A histidine sits on an exposed strand of dynein light chain Tctex-type 1, offering a ring that can both pack and hydrogen-bond. The starting design, a 77-residue minibinder, pairs its first two strands with either edge of that strand and lays a helix across it.

Target sequence: MEEYHSGDEVSFNPDDASNVVKECIEGIIGGVDYSQNKVNQWTASIVEHSLTQLVKQGKPFKYIVNCAVMQKSGAGLHTANSCYWDTTTDGSCTVRWENRTMYCVVSVFAVAIAL

Starting binder: DTYIITIYYFDDDGDDDDDDDEEVRRLLREARRIMREAARALLDSGDVEAVIITLTIWQDENGNISSYALIVAVRRR

Backbone model:
């Protein structure tokens, strides 16, 4: 039995968040081929499930999740993020995912909430 | 206060034949400048604690911009 004393600092763990998001992406679109008429549904599901799992971690963050899906067809998908915040408490991660027929990019932004 | 810009992109195979991408690179440079100036102005106003700006660009197989999305999220004081 381990006694845990981590001090008062709570920080965003981008590896944990990335794993959560990757599992959500895989669970929703990992087994399917691109379909234009499903993109909005997939995007909403990925965002909703990622938010749900991130909130379950119980950390004092407000999360913002952005999801984009793109067909693999010789096309390109570019994402630029600009964050002006407190780098000692706030954090982000971006998951780049693909299968045979599509790309998916999910960005998570965690803004610390006061306790 | 700290400012971080992160840019991510995908292309279909990482080829360097991307003459069409020069327009996208120019757009991203201009967007970055505007986003930095807007974020500074919002933070200097004293009304916000954090600004998050996300630009996503979808580019078709001919290198043309087929769509884009600009999202601004703020946390007020």
């Amino acid at each position: 039995m381990e006694e845990y004393h981590s001090g008062d600092e709570v920080s965003f763990n981008p590896d944990d968040a990335s794993n959560v998001v990757k599992e959500c992406i895989e669970g929703i679109i990992g087994g399917v081929d691109y379909s234009q008429n499903k993109v909005n549904q997939w995007t909403a599901s990925i965002v909703e499930h990622s938010l749900t799992q991130l909130v379950k971690q119980g950390k004092p963050f407000k999360y913002i999740v952005n999801c984009a899906v793109m067909q693999k067809s010789g096309a390109g998908l570019h994402t630029a993020n600009s964050c002006y915040w407190d780098t000692t408490t706030d954090g982000s991660c971006t998951v780049r995912w693909e299968n045979r027929t599509m790309y998916c990019v999910v960005s998570v932004f965690a803004v610390a909430i006061a306790l | 206060d700290t400012y971080i810009i992160t840019i991510y992109y995908f292309d279909d195979d990482g080829d360097d034949d991307d003459d069409d991408d020069e327009e996208v690179r120019r757009l991203l440079r201009e967007a970055r400048r505007i986003m930095r100036e807007a974020a500074r102005a919002l933070l200097d106003s004293g009304d916000v604690e954090a600004v998050i700006i996300t630009l996503t660009i979808w580019q078709d197989e001919n290198g043309n911009i087929s769509s884009y999305a600009l999202i601004v999220a703020v946390r007020r004081r």

All structures and changes in binding described here are predictions, not measurements. Each candidate carries mutations in the parent, the best binder so far.

Changing Leu43 to Ala, Thr56 to Ile and Gln59 to Val leaves predicted binding about the same. On the second strand, Ile56 gains packing against target Ala68 and Thr79, while Val59 trades a hydrogen bond to the target histidine, His78, for packing. These effects may cancel, and the parent stays.

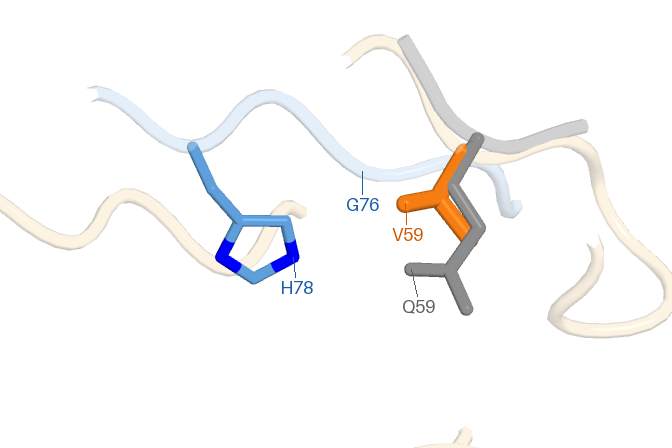
Gln59 to Val beside target Gly76 and His78, with the old side chain gray, the new one orange and target residues blue. In every panel, a dashed line is a polar contact in that particular model; some don't hold up in repeat predictions, and the text doesn't count them.

Leu43 to Val, Ile52 to Leu, Leu55 to Phe and Arg75 to Glu give a poorer predicted binder. The parent's Ile52 lies against target Cys83, Trp85 and Phe109, but this candidate cannot be placed reliably, so contacts offer no explanation.

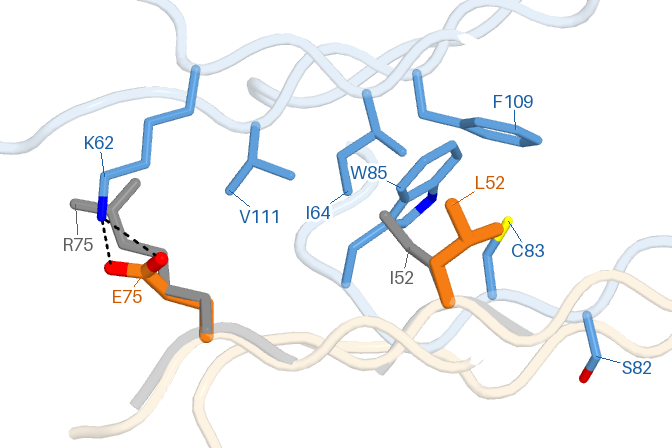
Ile52 to Leu and Arg75 to Glu, with target Lys62, Trp85, Phe109 and Val111.

With Ile5 to Tyr, Tyr8 to Glu and Glu49 to Arg, the candidate is expected to be a stronger binder and becomes the parent. Arg49, on the second strand, forms a salt bridge with target Asp90 and rests on Val111. On the first, Tyr5 meets target Ser82, while Glu8 keeps its backbone pairing but gives up packing. Reversing the charge near an aspartate plausibly helps, though no mutation is tested alone.

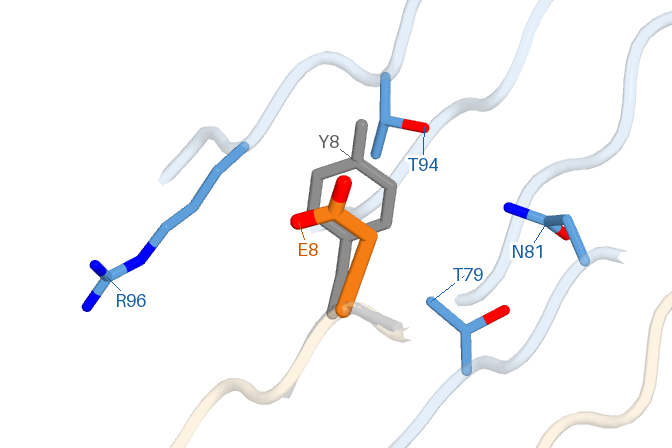
Tyr8 to Glu near target Thr79, Thr94 and Arg96.

A weaker binder is expected from Leu28 to Phe, Met35 to Leu and Ala50 to Gly. Phe28 reaches from the helix to target His78, Thr79 and Ala80, but Gly50 lacks the methyl group that touched target Trp85 and Val111. Neighboring Arg49 also loses its salt bridge, and these losses may outweigh the new ring.

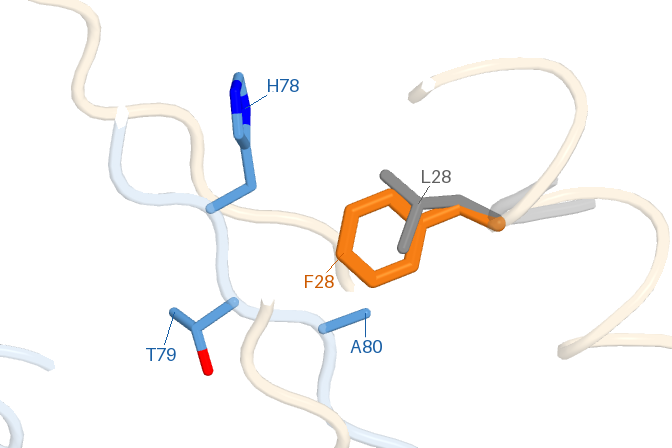
Leu28 to Phe beside target His78, Thr79 and Ala80.

Ile53 to Val, Thr54 to Ser and Trp58 to Asn, all on the second strand, make a poorer predicted binder. Ser54 adds a hydrogen bond to target Asn66, but small, polar Asn58 does not replace the indole's packing against target Ala68, Met70 and Leu77. Uncovering that hydrophobic patch is the likely cost.

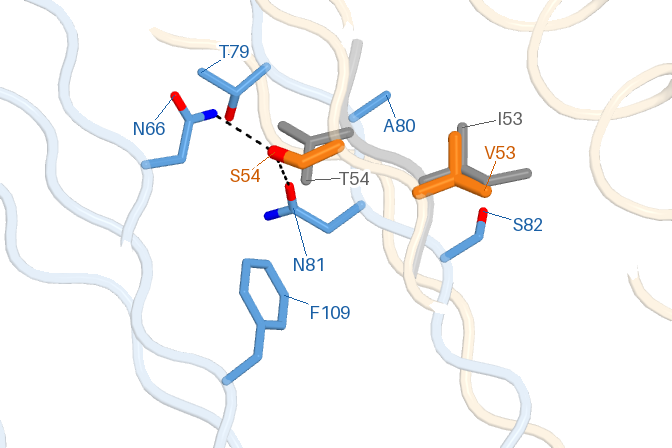
Thr54 to Ser and Ile53 to Val, with target Asn66, Asn81, Ser82 and Phe109.

Ile4 to Leu alone yields a comparable predicted binder and is not kept. This first-strand position exchanges packing on target Thr87 for a backbone hydrogen bond with Cys83.

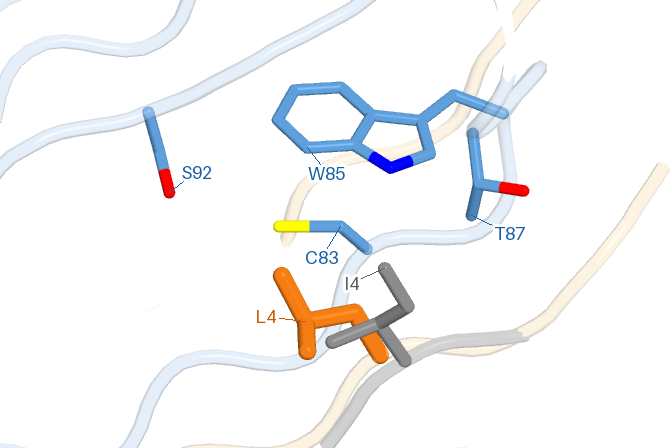
Ile4 to Leu near target Cys83, Trp85 and Thr87.

Combining Ile4 to Gln, Phe10 to Met, Asp12 to Gly and Gln59 to Val makes little predicted difference. Flexible Met10 keeps the ring's contacts with target Arg96 and Val105 and adds packing on Leu77 and Tyr103, whereas Val59 forfeits the hydrogen bond to target His78. The parent stands.

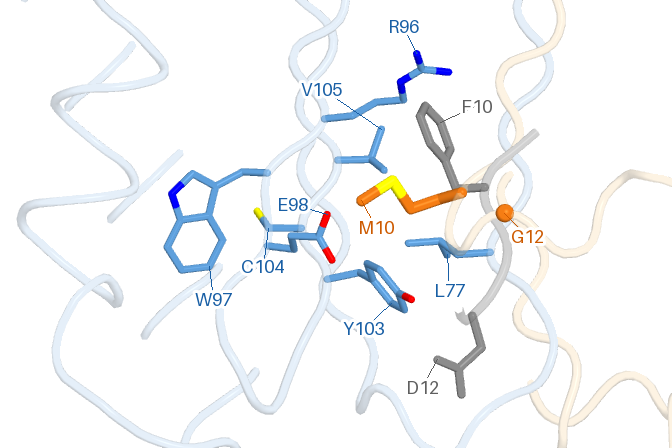
Phe10 to Met and Asp12 to Gly, with target Leu77, Arg96, Tyr103 and Val105.

The candidate with Glu8 to Leu, Leu28 to Glu, Leu55 to Ile and Glu61 to Thr is a poorer predicted binder. Leu8 no longer pairs with target Thr79, Gln59 loses its backbone bond to target Gly76, and Trp58 leaves target Ala68. New contacts, including Thr61 against target Ser73, apparently cannot offset the disturbed pairing.

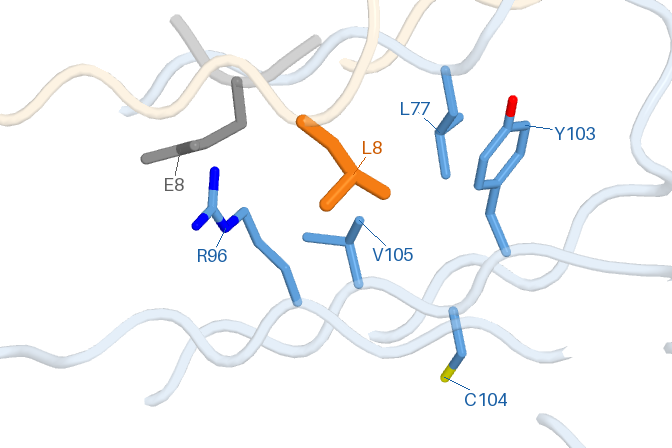
Glu8 to Leu near target Leu77, Arg96 and Val105, with the parent overlaid on the new pose.

Ile4 to Leu, Arg49 to Phe and Ile71 to Gly are expected to give a weaker binder. Uncharged Phe49 loses both the salt bridge to target Asp90 and the packing on Val111. Since Leu4 alone is neutral, suspicion falls on that loss, although Gly71 could also loosen the third strand.

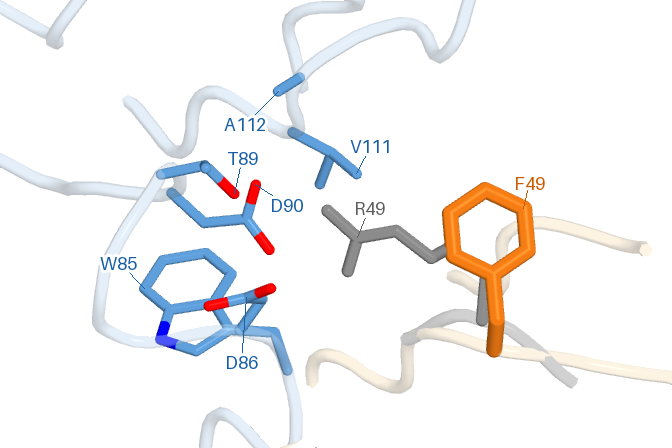
Arg49 to Phe beside target Trp85, Asp90 and Val111.

Asp1 to Gly produces an equivalent predicted binder and is not retained. The terminal residue, previously in only glancing contact, gains a backbone hydrogen bond to target Tyr84, while the binder's helix loses some packing on that ring.

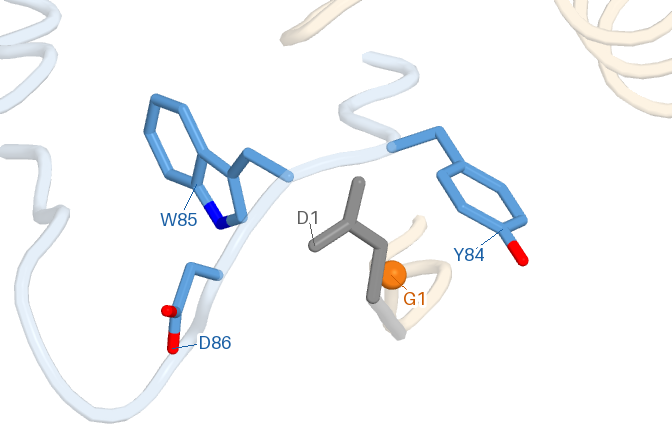
Asp1 to Gly with target Tyr84, Trp85 and Asp86.

Mutating Ile4 to Tyr, Asp11 to Glu, Met35 to Lys and Glu61 to Leu results in a poorer predicted binder. Glu11 and Leu61 find new packing, but Tyr4 leaves target Thr87, Phe10 leaves target Arg96, and Trp58 parts from target Ala68 and Val69. Such scattered losses suggest a shifted fit.

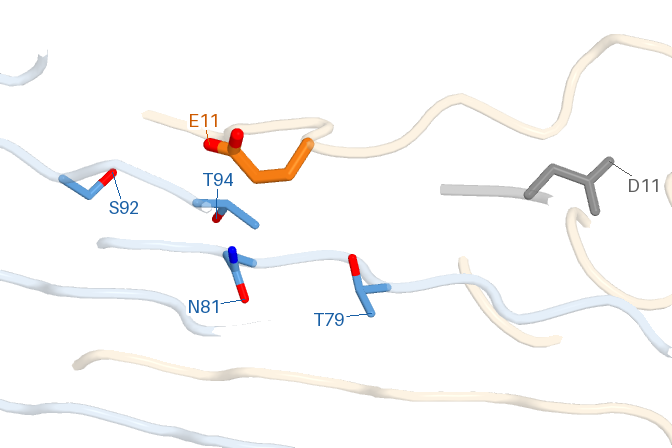
Asp11 to Glu near target Thr79 and Thr94, with the parent overlaid on the new pose.

Glu8 to Arg, Asp12 to Val, Glu61 to Asp and Ala73 to Ser leave expected binding level with the parent, which stays. Arg8 loses the backbone bond to target Thr79, perhaps balanced in the loops, where Val12 meets target Tyr103 and Asp61 meets target Gly74.

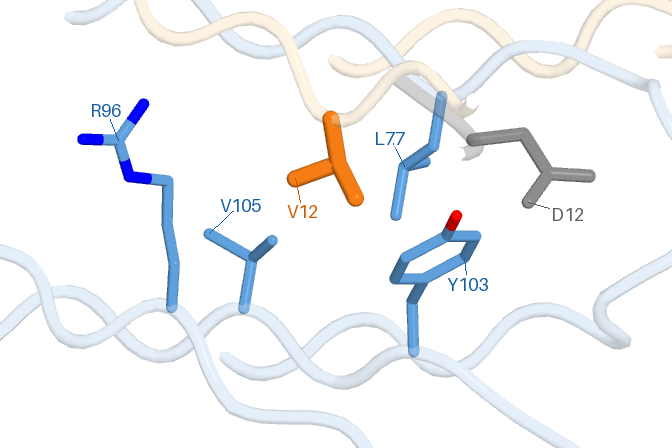
Asp12 to Val near target Tyr103 and Val105, with the parent overlaid on the new pose.

With Asp11 to Ala, Leu43 to Ile and Gln59 to Ile, the candidate is expected to be a weaker binder. Ala11 gains contact with target Leu77, but Ile43 draws back from target Tyr84, Ile59 cannot hydrogen-bond to target His78, and Phe10 slips off target Arg96. The blame cannot be apportioned.

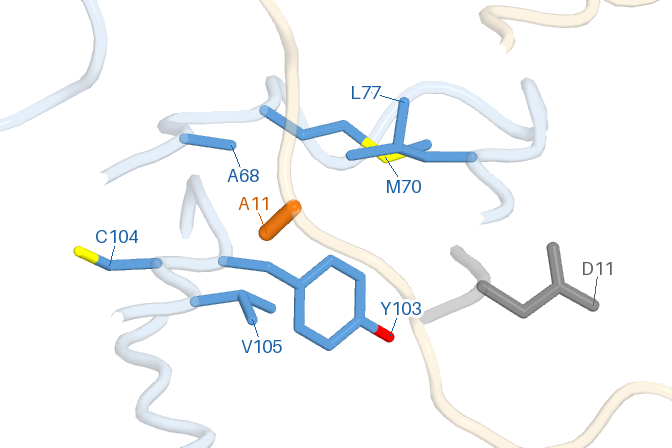
Asp11 to Ala near target Met70, Leu77 and Tyr103, with the parent overlaid on the new pose.

Val24 to Leu, Arg49 to Trp, Val51 to Leu and Trp58 to Tyr make a far poorer predicted binder. Both leucines preserve the old contacts. Trp49, however, abandons target Asp90 and Val111, and Tyr58 holds target Met70 and Leu77 but loses Ala68 and Val69. Loosening both ends of the second strand may explain the large drop.

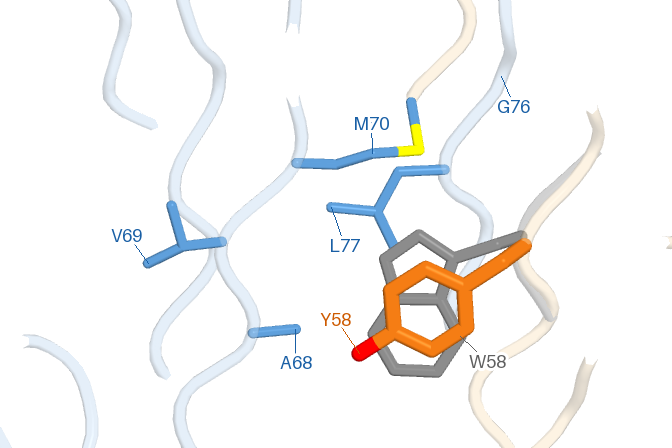
Trp58 to Tyr beside target Ala68, Val69, Met70 and Leu77.

Ile7 to Tyr gives a better predicted binder, which becomes the parent. The isoleucine only grazes the target, whereas the tyrosine reaches from the first strand to pack against target His78 and hydrogen-bond to it. Nearby, Glu8 gains a salt bridge with target Arg96. Here the credit belongs to one mutation, probably because a ring bearing a hydroxyl suits both sides of histidine's chemistry.

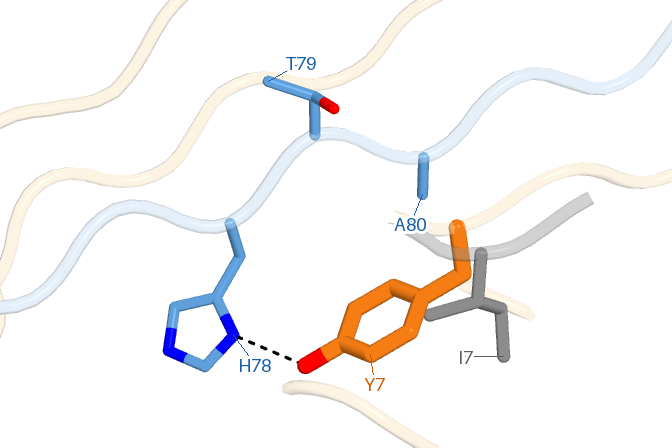
Ile7 to Tyr with target His78, Thr79 and Ala80.

Val74 to Ile is expected to make a weaker binder. The larger third-strand side chain gains packing on target Lys62 and Val111, yet Asp12 loses hydrogen bonds to target Ser73 and Ala75, and Ile57 loses packing on target His78. The local contacts do not explain the result.

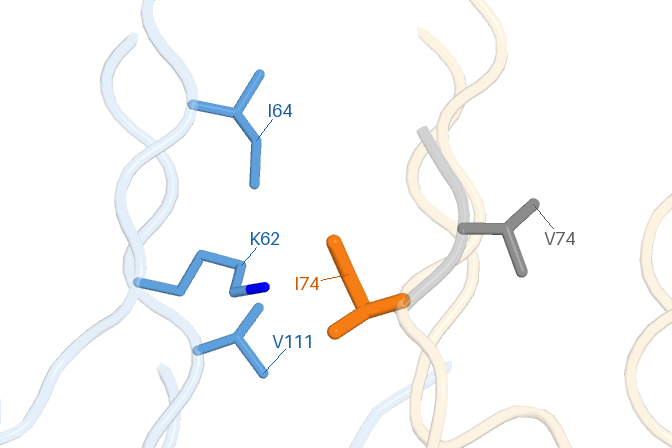
Val74 to Ile near target Lys62, Ile64 and Val111.

The candidate with Phe10 to Met, Asp11 to Pro, Leu43 to Ala and Trp58 to Phe is a better predicted binder, and all four are kept. Met10 trades packing on target Leu77 for Glu98, and the backbone of Pro11 bonds to target Tyr103, though Asp12 loses contacts. Ala43 still touches target Tyr84. Phe58 covers target Ala68, Met70 and Leu77 without the indole's bond to Val69, suggesting that coverage matters more than that bond. Individual contributions remain unresolved.

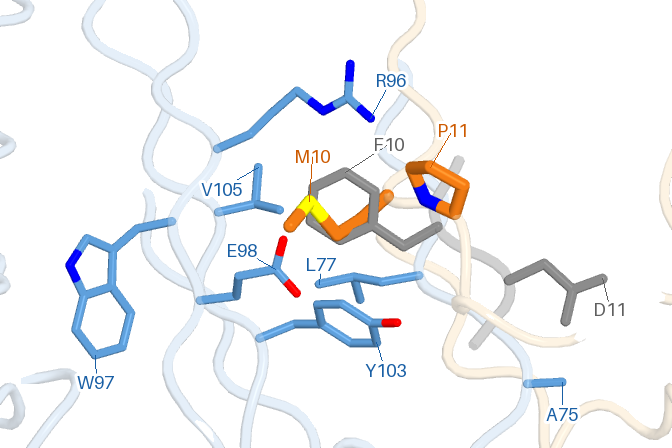
Phe10 to Met and Asp11 to Pro, with target Arg96, Glu98, Tyr103 and Val105.

This candidate is the best overall and a far better predicted binder than the start. It carries Tyr5, Tyr7, Glu8, Met10, Pro11, Ala43, Arg49 and Phe58.

Final binder: DTYIYTYEYMPDDGDDDDDDDEEVRRLLREARRIMREAARALADSGDVRAVIITLTIFQDENGNISSYALIVAVRRR

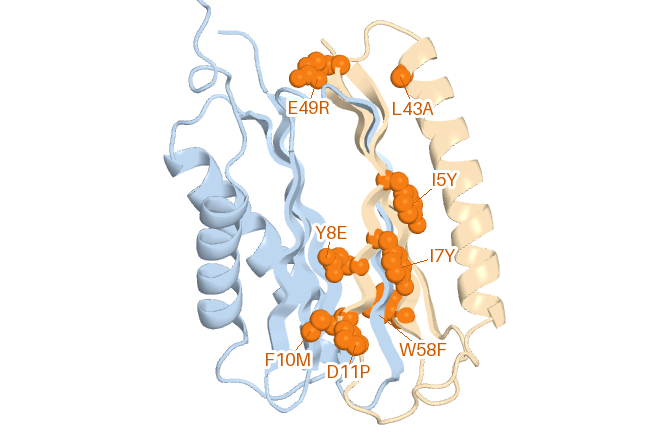
The final complex, with the target pale blue, the binder pale orange and side chains that differ from the start as orange spheres.

The predictions favor a binder that keeps backbone pairing along both edges of the target strand from Gly76 to Trp85. On that frame, they favor tyrosine at binder position 7 for target His78, the only gain traced to a single mutation. Grouped mutations point to arginine at 49 for target Asp90, a hydrophobic ring at 58 spanning target Ala68, Met70 and Leu77, and methionine or phenylalanine at 10 against target Arg96 and Val105. In the best model, binder Ile52 also supplies aliphatic packing against target Trp85 and Phe109, and alanine at 43 suffices for target Tyr84. The predictions argue against aromatic residues at 49, glycine at 50, a small polar residue at 58, isoleucine at 74, and new packing bought at the expense of established contacts.